Reshaping a minibinder for a Helicobacter ribonuclease P protein

A tyrosine near the end of the target chain offers a binder both an aromatic ring to lean on and a hydroxyl for hydrogen bonding. It belongs to the protein component of Helicobacter ribonuclease P, the enzyme that trims precursor tRNAs.

Target sequence: MGALKVDSLKNKREFDCIFRNGSRFDTPYFSLYILLPKQLTPKISQKAFRIYQDIQSRKADVYLGLSVSKKIGCAPKRNLYKRRMRALCQDKSFKGLCLVFVPKIGIKDLSYADFATMCQKALKYTYKKSQNIASRVYA

Starting binder: FLEEKLEVINEIVVNLARGPTPEGLEEMLAEQEKKMRAKGYSDEQIEQFKKQMRKIFEEFKELVKKANASQ

Modelled complex:
Amino acid sequence: MGALKVDSLKNKREFDCIFRNGSRFDTPYFSLYILLPKQLTPKISQKAFRIYQDIQSRKADVYLGLSVSKKIGCAPKRNLYKRRMRALCQDKSFKGLCLVFVPKIGIKDLSYADFATMCQKALKYTYKKSQNIASRVYA
Amino acid sequence: FLEEKLEVINEIVVNLARGPTPEGLEEMLAEQEKKMRAKGYSDEQIEQFKKQMRKIFEEFKELVKKANASQ
């Protein structure tokens, strides 16, 4: 099984695209924004779709934005949380998605196993929410 | 049809964002038709599904044209 190509969101416009168009999942430890392609309906603005085109032009499997405040901890700790999120994006369930990861101070108390479990819950929540919205748009 | 629609719509959005695929929409629909037949959908249901997907594809094509023209 080949490794997934995980690429970075490159600038504020790309981060904002995910913040505005994706689903937000909050925990005491982090927020995770997830954008499924089907959440981009034909009525989305030209500008928003152009940004999505710029993202997709890099032809990666997953697009990940890491928004880690210096308040989270020292540089080694911040880098640890970044590495964990990148590693998680190798899971096939994230293929095709754009994400923004925003850890909170409490993340220092979260094990990798619990972190991974919560991210899978975020995916399930996002799929369920997108299905409810899509039923009104495409029914 | 909702799950079947959403699978194809995901493919449409990514395909059109990256530029046209040589397979095109009709190849996407043919592959989805095989899955729908395996689940027991009728010919009439499948044709209705295809017709709706073609209409949605045209709506996204208009979005892409406008997004590209803004360059």

The 71-residue binder meets the target mainly through its first and third helices. Every structure and effect on binding here is computed, not measured. Each step makes one or two swaps in the baseline, the best design so far.

1. Binder V13, in helix 1, rests against target P37, L40 and Y52. Would the V13→N variant bind better or worse than the baseline? Result: Far worse, by prediction. No reliable binding arrangement emerges, probably because a polar amide is poorly suited to this hydrophobic patch.

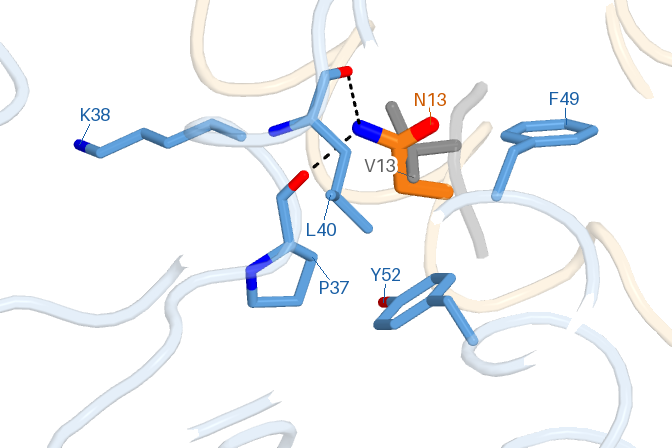
V13→N near target P37, L40 and Y52, with the old side chain gray, the new one orange and target residues blue. These views use one predicted model apiece and draw its polar contacts as dashes; some don't hold up in repeat predictions, and the text doesn't count them.

2. Binder F60, in helix 3, lies along target L40, T41 and P42. Would F60→D tighten or loosen the grip? Result: Neither, the prediction suggests, so F60 stays. The aspartate gives up target L40 and T41 but keeps P42, forms a salt bridge with K43 and hydrogen-bonds to Y138. These polar gains may offset the lost ring.

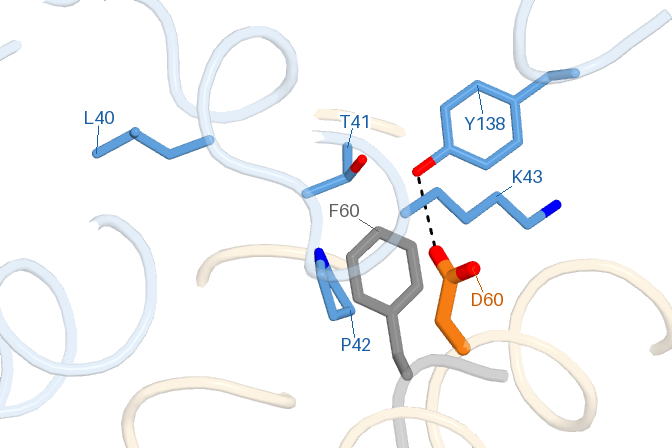
F60→D beside target L40, T41, P42, K43 and Y138.

3. Binder R18, in helix 1, touches target Q56 and K59 and hydrogen-bonds to Q56 and the A60 backbone. Binder K66, in helix 3, touches target Q46. Does R18→K with K66→S improve complementarity? Result: No, predicted binding worsens sharply. The binder finds no dependable placement, and this pair alone cannot show which swap is responsible.

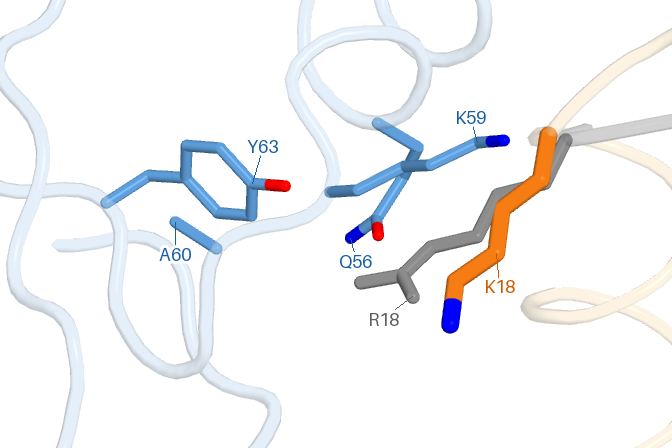
R18→K near target Q56, K59 and A60.

4. Does R18→K alone, changing the binder's link to target Q56, K59 and A60, outperform the baseline? Result: No, it is predicted to underperform badly. Again no convincing complex forms, so this swap is enough to explain step 3. Lysine keeps the charge but probably cannot reproduce the reach and multiple hydrogen bonds of arginine's guanidinium group.

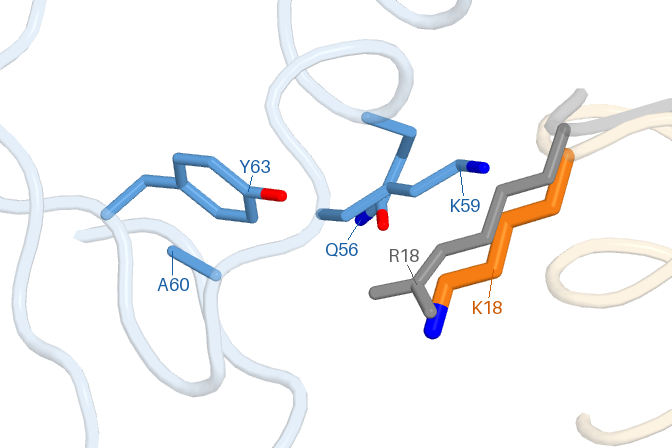
R18→K among target Q56, K59, A60 and Y63.

5. Is the interaction likely to be reinforced by F60→Y, at the binder ring facing target L40, T41 and P42? Result: Yes, it is predicted to strengthen, and Y60 joins the baseline. Tyrosine keeps all three contacts and adds hydrogen bonds to the target's L40 backbone and Y138. It seems to combine phenylalanine's packing with some of the polar bonding seen in step 2.

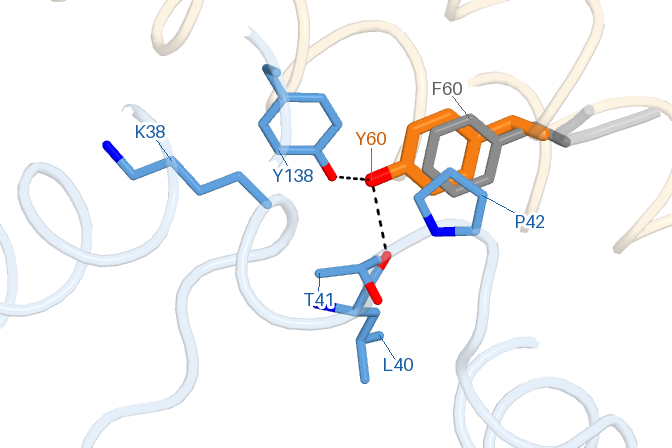
F60→Y beside target L40, T41, P42 and Y138.

6. In binder helix 1, V14 touches target P37, while A17 sits against target F49, Y52, Q53 and Q56. Would V14→S with A17→Y bind better or worse? Result: Much worse in the prediction, with no trustworthy docking. Tyrosine may overcrowd the space that alanine fits, and serine may weaken the contact with proline, but the effects are not separated.

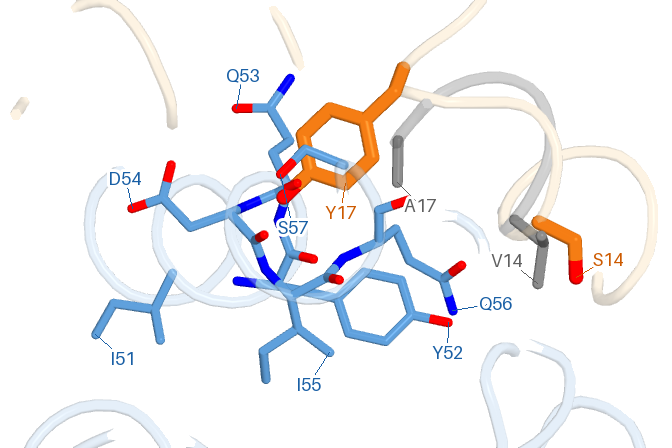
A17→Y and V14→S, laid onto the earlier design's pose, near target Y52, Q53 and Q56.

7. Binder V13 meets target P37, L40 and Y52, and binder R18 meets target Q56, K59 and A60. Would V13→F with R18→K tighten or loosen the grip? Result: Loosen it greatly, as modelled, leaving no clear bound position. R18→K was already damaging alone, so this says little about phenylalanine at 13.

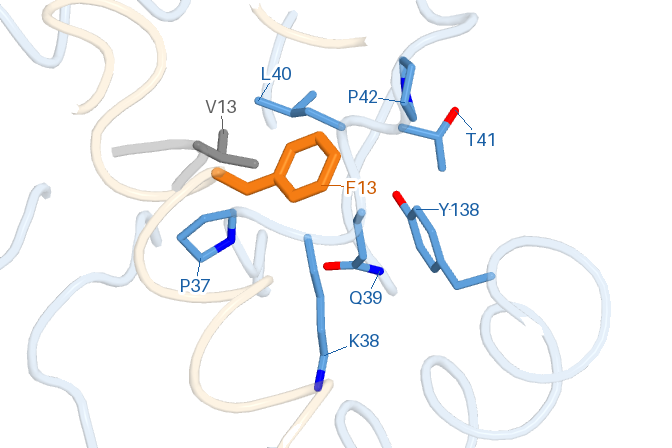
V13→F, laid onto the earlier design's pose, near target P37, L40 and Y138.

8. Binder L6, in helix 1, touches target K38, Q131 and A134, and binder I56, in helix 3, touches target Y138. Does L6→F with I56→F improve complementarity? Result: No, computed binding falls steeply. The complex cannot be placed reliably. Either rigid ring might be too bulky for a space that suits an aliphatic chain.

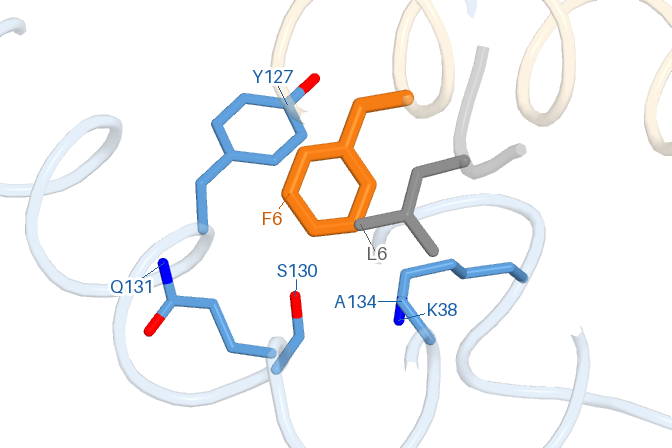
L6→F near target K38, Q131 and A134.

9. Binder N10, in helix 1, touches target P37 and K38 and hydrogen-bonds to the K38 backbone. Binder F49, in helix 3, has no lasting target contact. Does N10→T with F49→L outperform the baseline? Result: Yes, it is predicted to outperform, and both swaps are kept. T10 touches only target P37, and L49 stays off the interface. Binder Q52 gains a hydrogen bond to the target's Y138 backbone. The helices may settle more favorably, but the contacts do not clearly explain the gain or assign it to either swap.

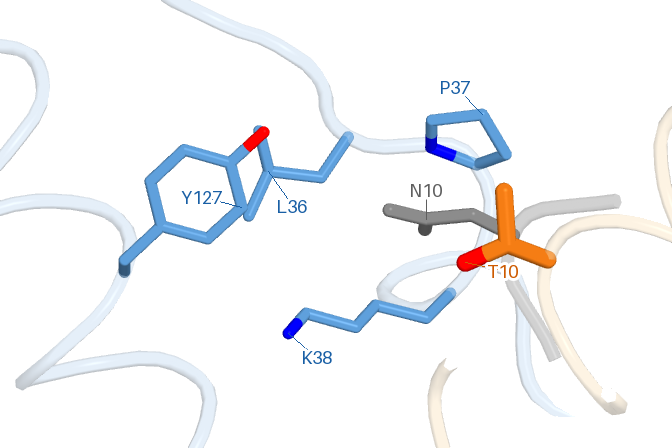
N10→T beside target P37 and K38.

10. Binder R18 hydrogen-bonds to target Q56 and the A60 backbone, while the binder's terminal Q71 only grazes target R50. Is the interaction likely to be reinforced by R18→H with Q71→I? Result: No, it is predicted to be badly undermined. No credible arrangement appears. Given step 4, the shorter histidine is the likelier cause, though it is not tested alone.

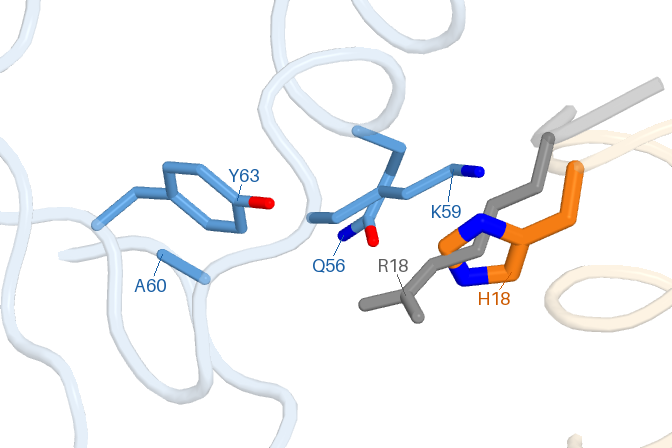
R18→H near target Q56, K59 and A60.

11. Binder L6 now touches target K38 and A134, and binder Q52, in helix 3, bonds to the target's Y138 backbone. Would L6→Q with Q52→M bind better or worse? Result: Far worse, according to the prediction. Q6 trades its packing for a hydrogen bond to target Q131, and M52 makes no steady contact. Binder K5 also loses its bond to the Y138 backbone. One new hydrogen bond apparently cannot repay these combined losses.

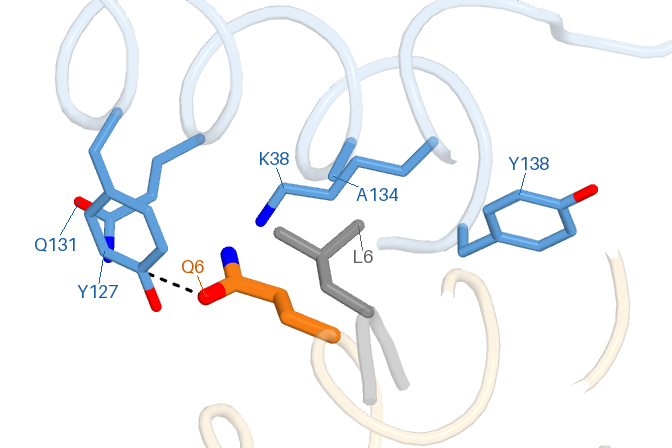
L6→Q near target K38, Q131, A134 and Y138.

12. Binder V14 touches target P37, and binder L63, in helix 3, packs against target P42, I44, Q46 and F49. Would V14→L with L63→A tighten or loosen the grip? Result: Loosen it markedly, the modelling suggests. L14 still touches target P37. A63 keeps target P42 and makes new contacts with K43 and, through its backbone, Q46, but no longer reaches I44 or F49. Binder V13 also slips off target L40 and Y52. The lost hydrophobic filling at 63 is a plausible cause, though L14 may contribute.

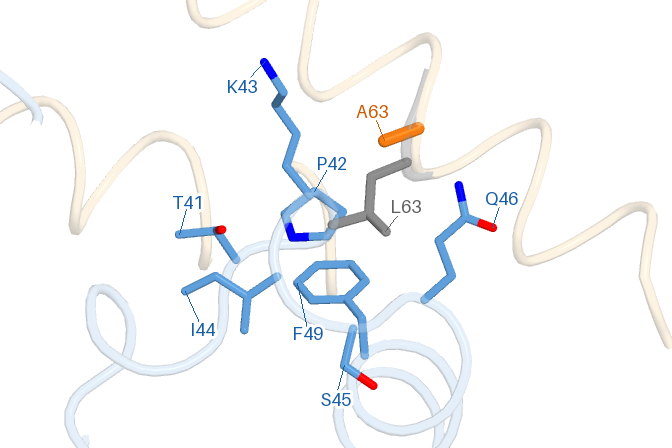
L63→A near target P42, I44, Q46 and F49.

13. Binder R18 bonds to target Q56 and A60, and binder Y60 to target L40 and Y138. Does R18→Y with Y60→R improve complementarity? Result: No, predicted binding is far poorer, and no dependable complex forms. Two sets of hydrogen bonds are disturbed at once, and arginine at 60 may also be repelled by nearby target K43.

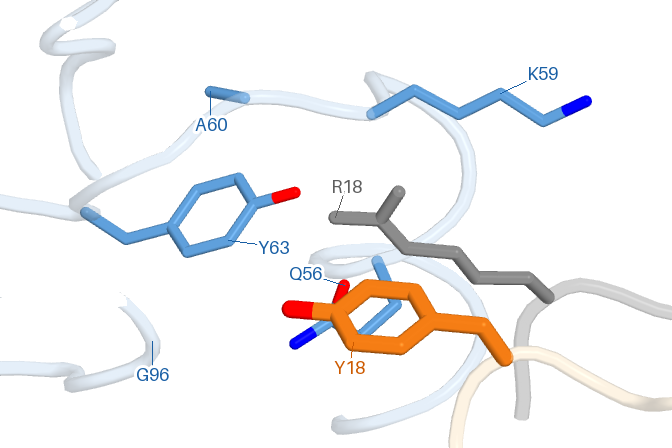
R18→Y, laid onto the earlier design's pose, near target Q56, K59 and A60.

14. Binder L6 lies against target K38 and A134, and binder Q52 bonds to the target's Y138 backbone. Does L6→M with Q52→N outperform the baseline? Result: No, they are predicted to perform alike, so neither swap is kept. M6 retains both contacts and adds target Y138, which N52 only brushes. Compared with step 11, this hints that a flexible hydrophobic chain at 6 matters more than the bond from 52.

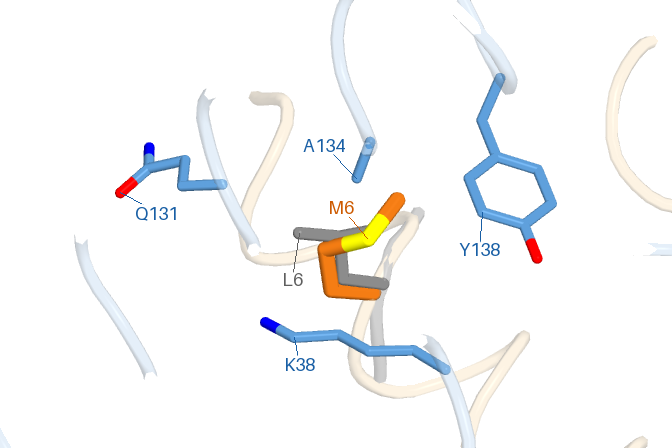
L6→M beside target K38, A134 and Y138.

15. Binder I9, in helix 1, touches target K38 and Y138, and binder Q71 grazes target R50. Is the interaction likely to be reinforced by I9→Q with Q71→N? Result: No, it is expected to weaken greatly. Q9 hydrogen-bonds to the target's K38 backbone and Y138, and N71 to target R50. However, binder K5, Q52 and Y60 all lose their bonds to Y138. Glutamine may be disrupting the existing network around that tyrosine, although the swap is not isolated.

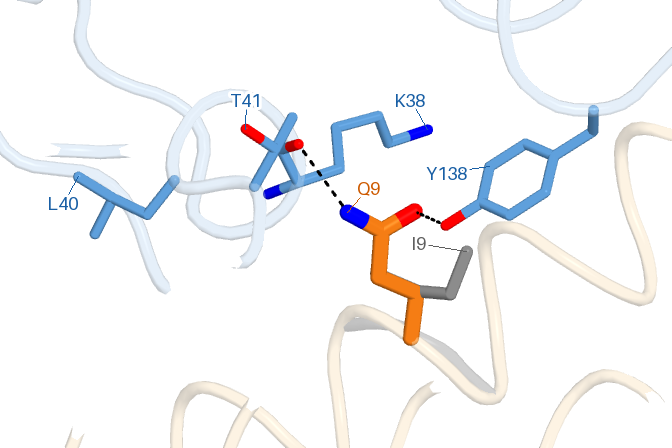
I9→Q beside target K38, L40 and Y138.

16. Binder V14 touches target P37, while binder P20, in the loop after helix 1, has no lasting target contact. Would V14→I with P20→L bind better or worse? Result: Better, by prediction, and both swaps enter the baseline. I14 stays on target P37, and L20 remains clear of the target. Binder R18 gains a hydrogen bond to the target's Q56 backbone, while a few contacts earlier in helix 1 drop away. A fuller side chain or a freer loop may seat R18 better, but neither swap can claim the credit alone.

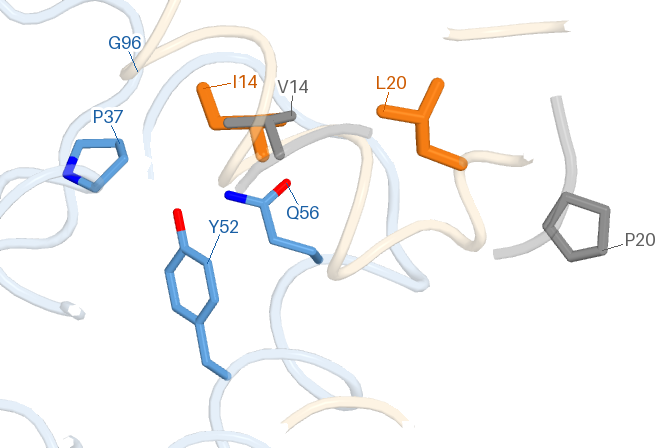
V14→I and P20→L, shown with target P37, Y52, Q56 and G96.

17. Binder I9 now touches only target Y138, and binder A67, in helix 3, sits against target F49 and R50. Would I9→Y with A67→L tighten or loosen the grip? Result: Loosen it considerably, in the prediction. Y9 leaves target Y138 for K38 and V137. L67 touches target Q46 and F49, with a backbone hydrogen bond to R50. Binder L63 loses target I44, and binder N68 loses its bond to target Q53. The extra bulk at either position may push the helices out of their close fit.

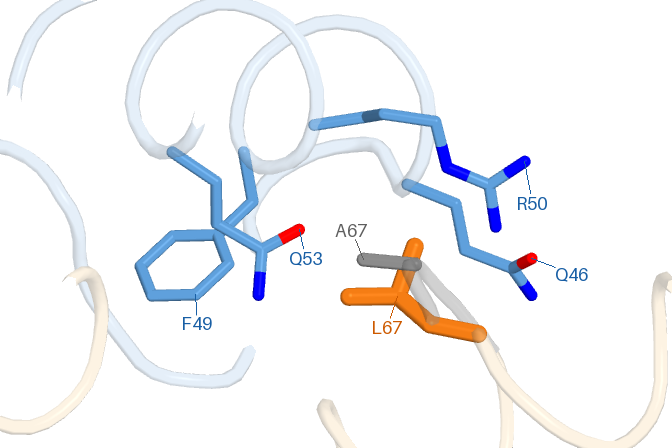
A67→L near target Q46, F49, R50 and Q53.

The best design overall comes from step 16 and carries N10→T, V14→I, P20→L, F49→L and F60→Y. It is predicted to bind far better than the starting design, with a confidently modelled interface.

Final binder: FLEEKLEVITEIVINLARGLTPEGLEEMLAEQEKKMRAKGYSDEQIEQLKKQMRKIFEEYKELVKKANASQ

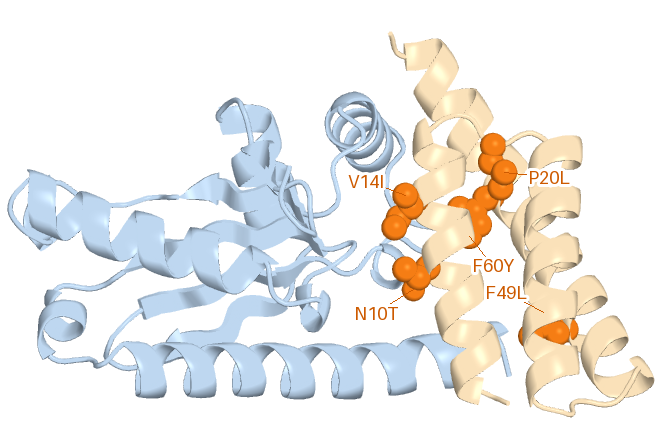
The final complex, with the target pale blue, the binder pale orange and side chains that differ from the start as orange spheres.

What does this target want from a binder? Single swaps give the firmest guidance. The predictions favor arginine at binder 18, bonding to target Q56 and the A60 backbone, and a hydrophobic residue such as valine at 13, against target P37 and L40. At 60 they favor tyrosine, which covers target L40, T41 and P42 while hydrogen-bonding to the L40 backbone and Y138.

Paired swaps give more tentative guidance. The predictions favor aliphatic chains at binder 6, 9 and 56, along the target helix bearing Q131 and Y138, and leucine at 63, against target I44 and F49. Alanine appears to suit the close approaches at 17 and 67. T10 and I14, both on target P37, share their credit with swaps away from the interface.

The predictions argue against replacing binder R18, even with lysine, and against asparagine at 13. Less certainly, they discourage adding bulk at 17 or 67, shrinking 63, or placing rings or polar amides at 6 and 9. New hydrogen bonds seem most useful when the existing packing and bonds survive alongside them.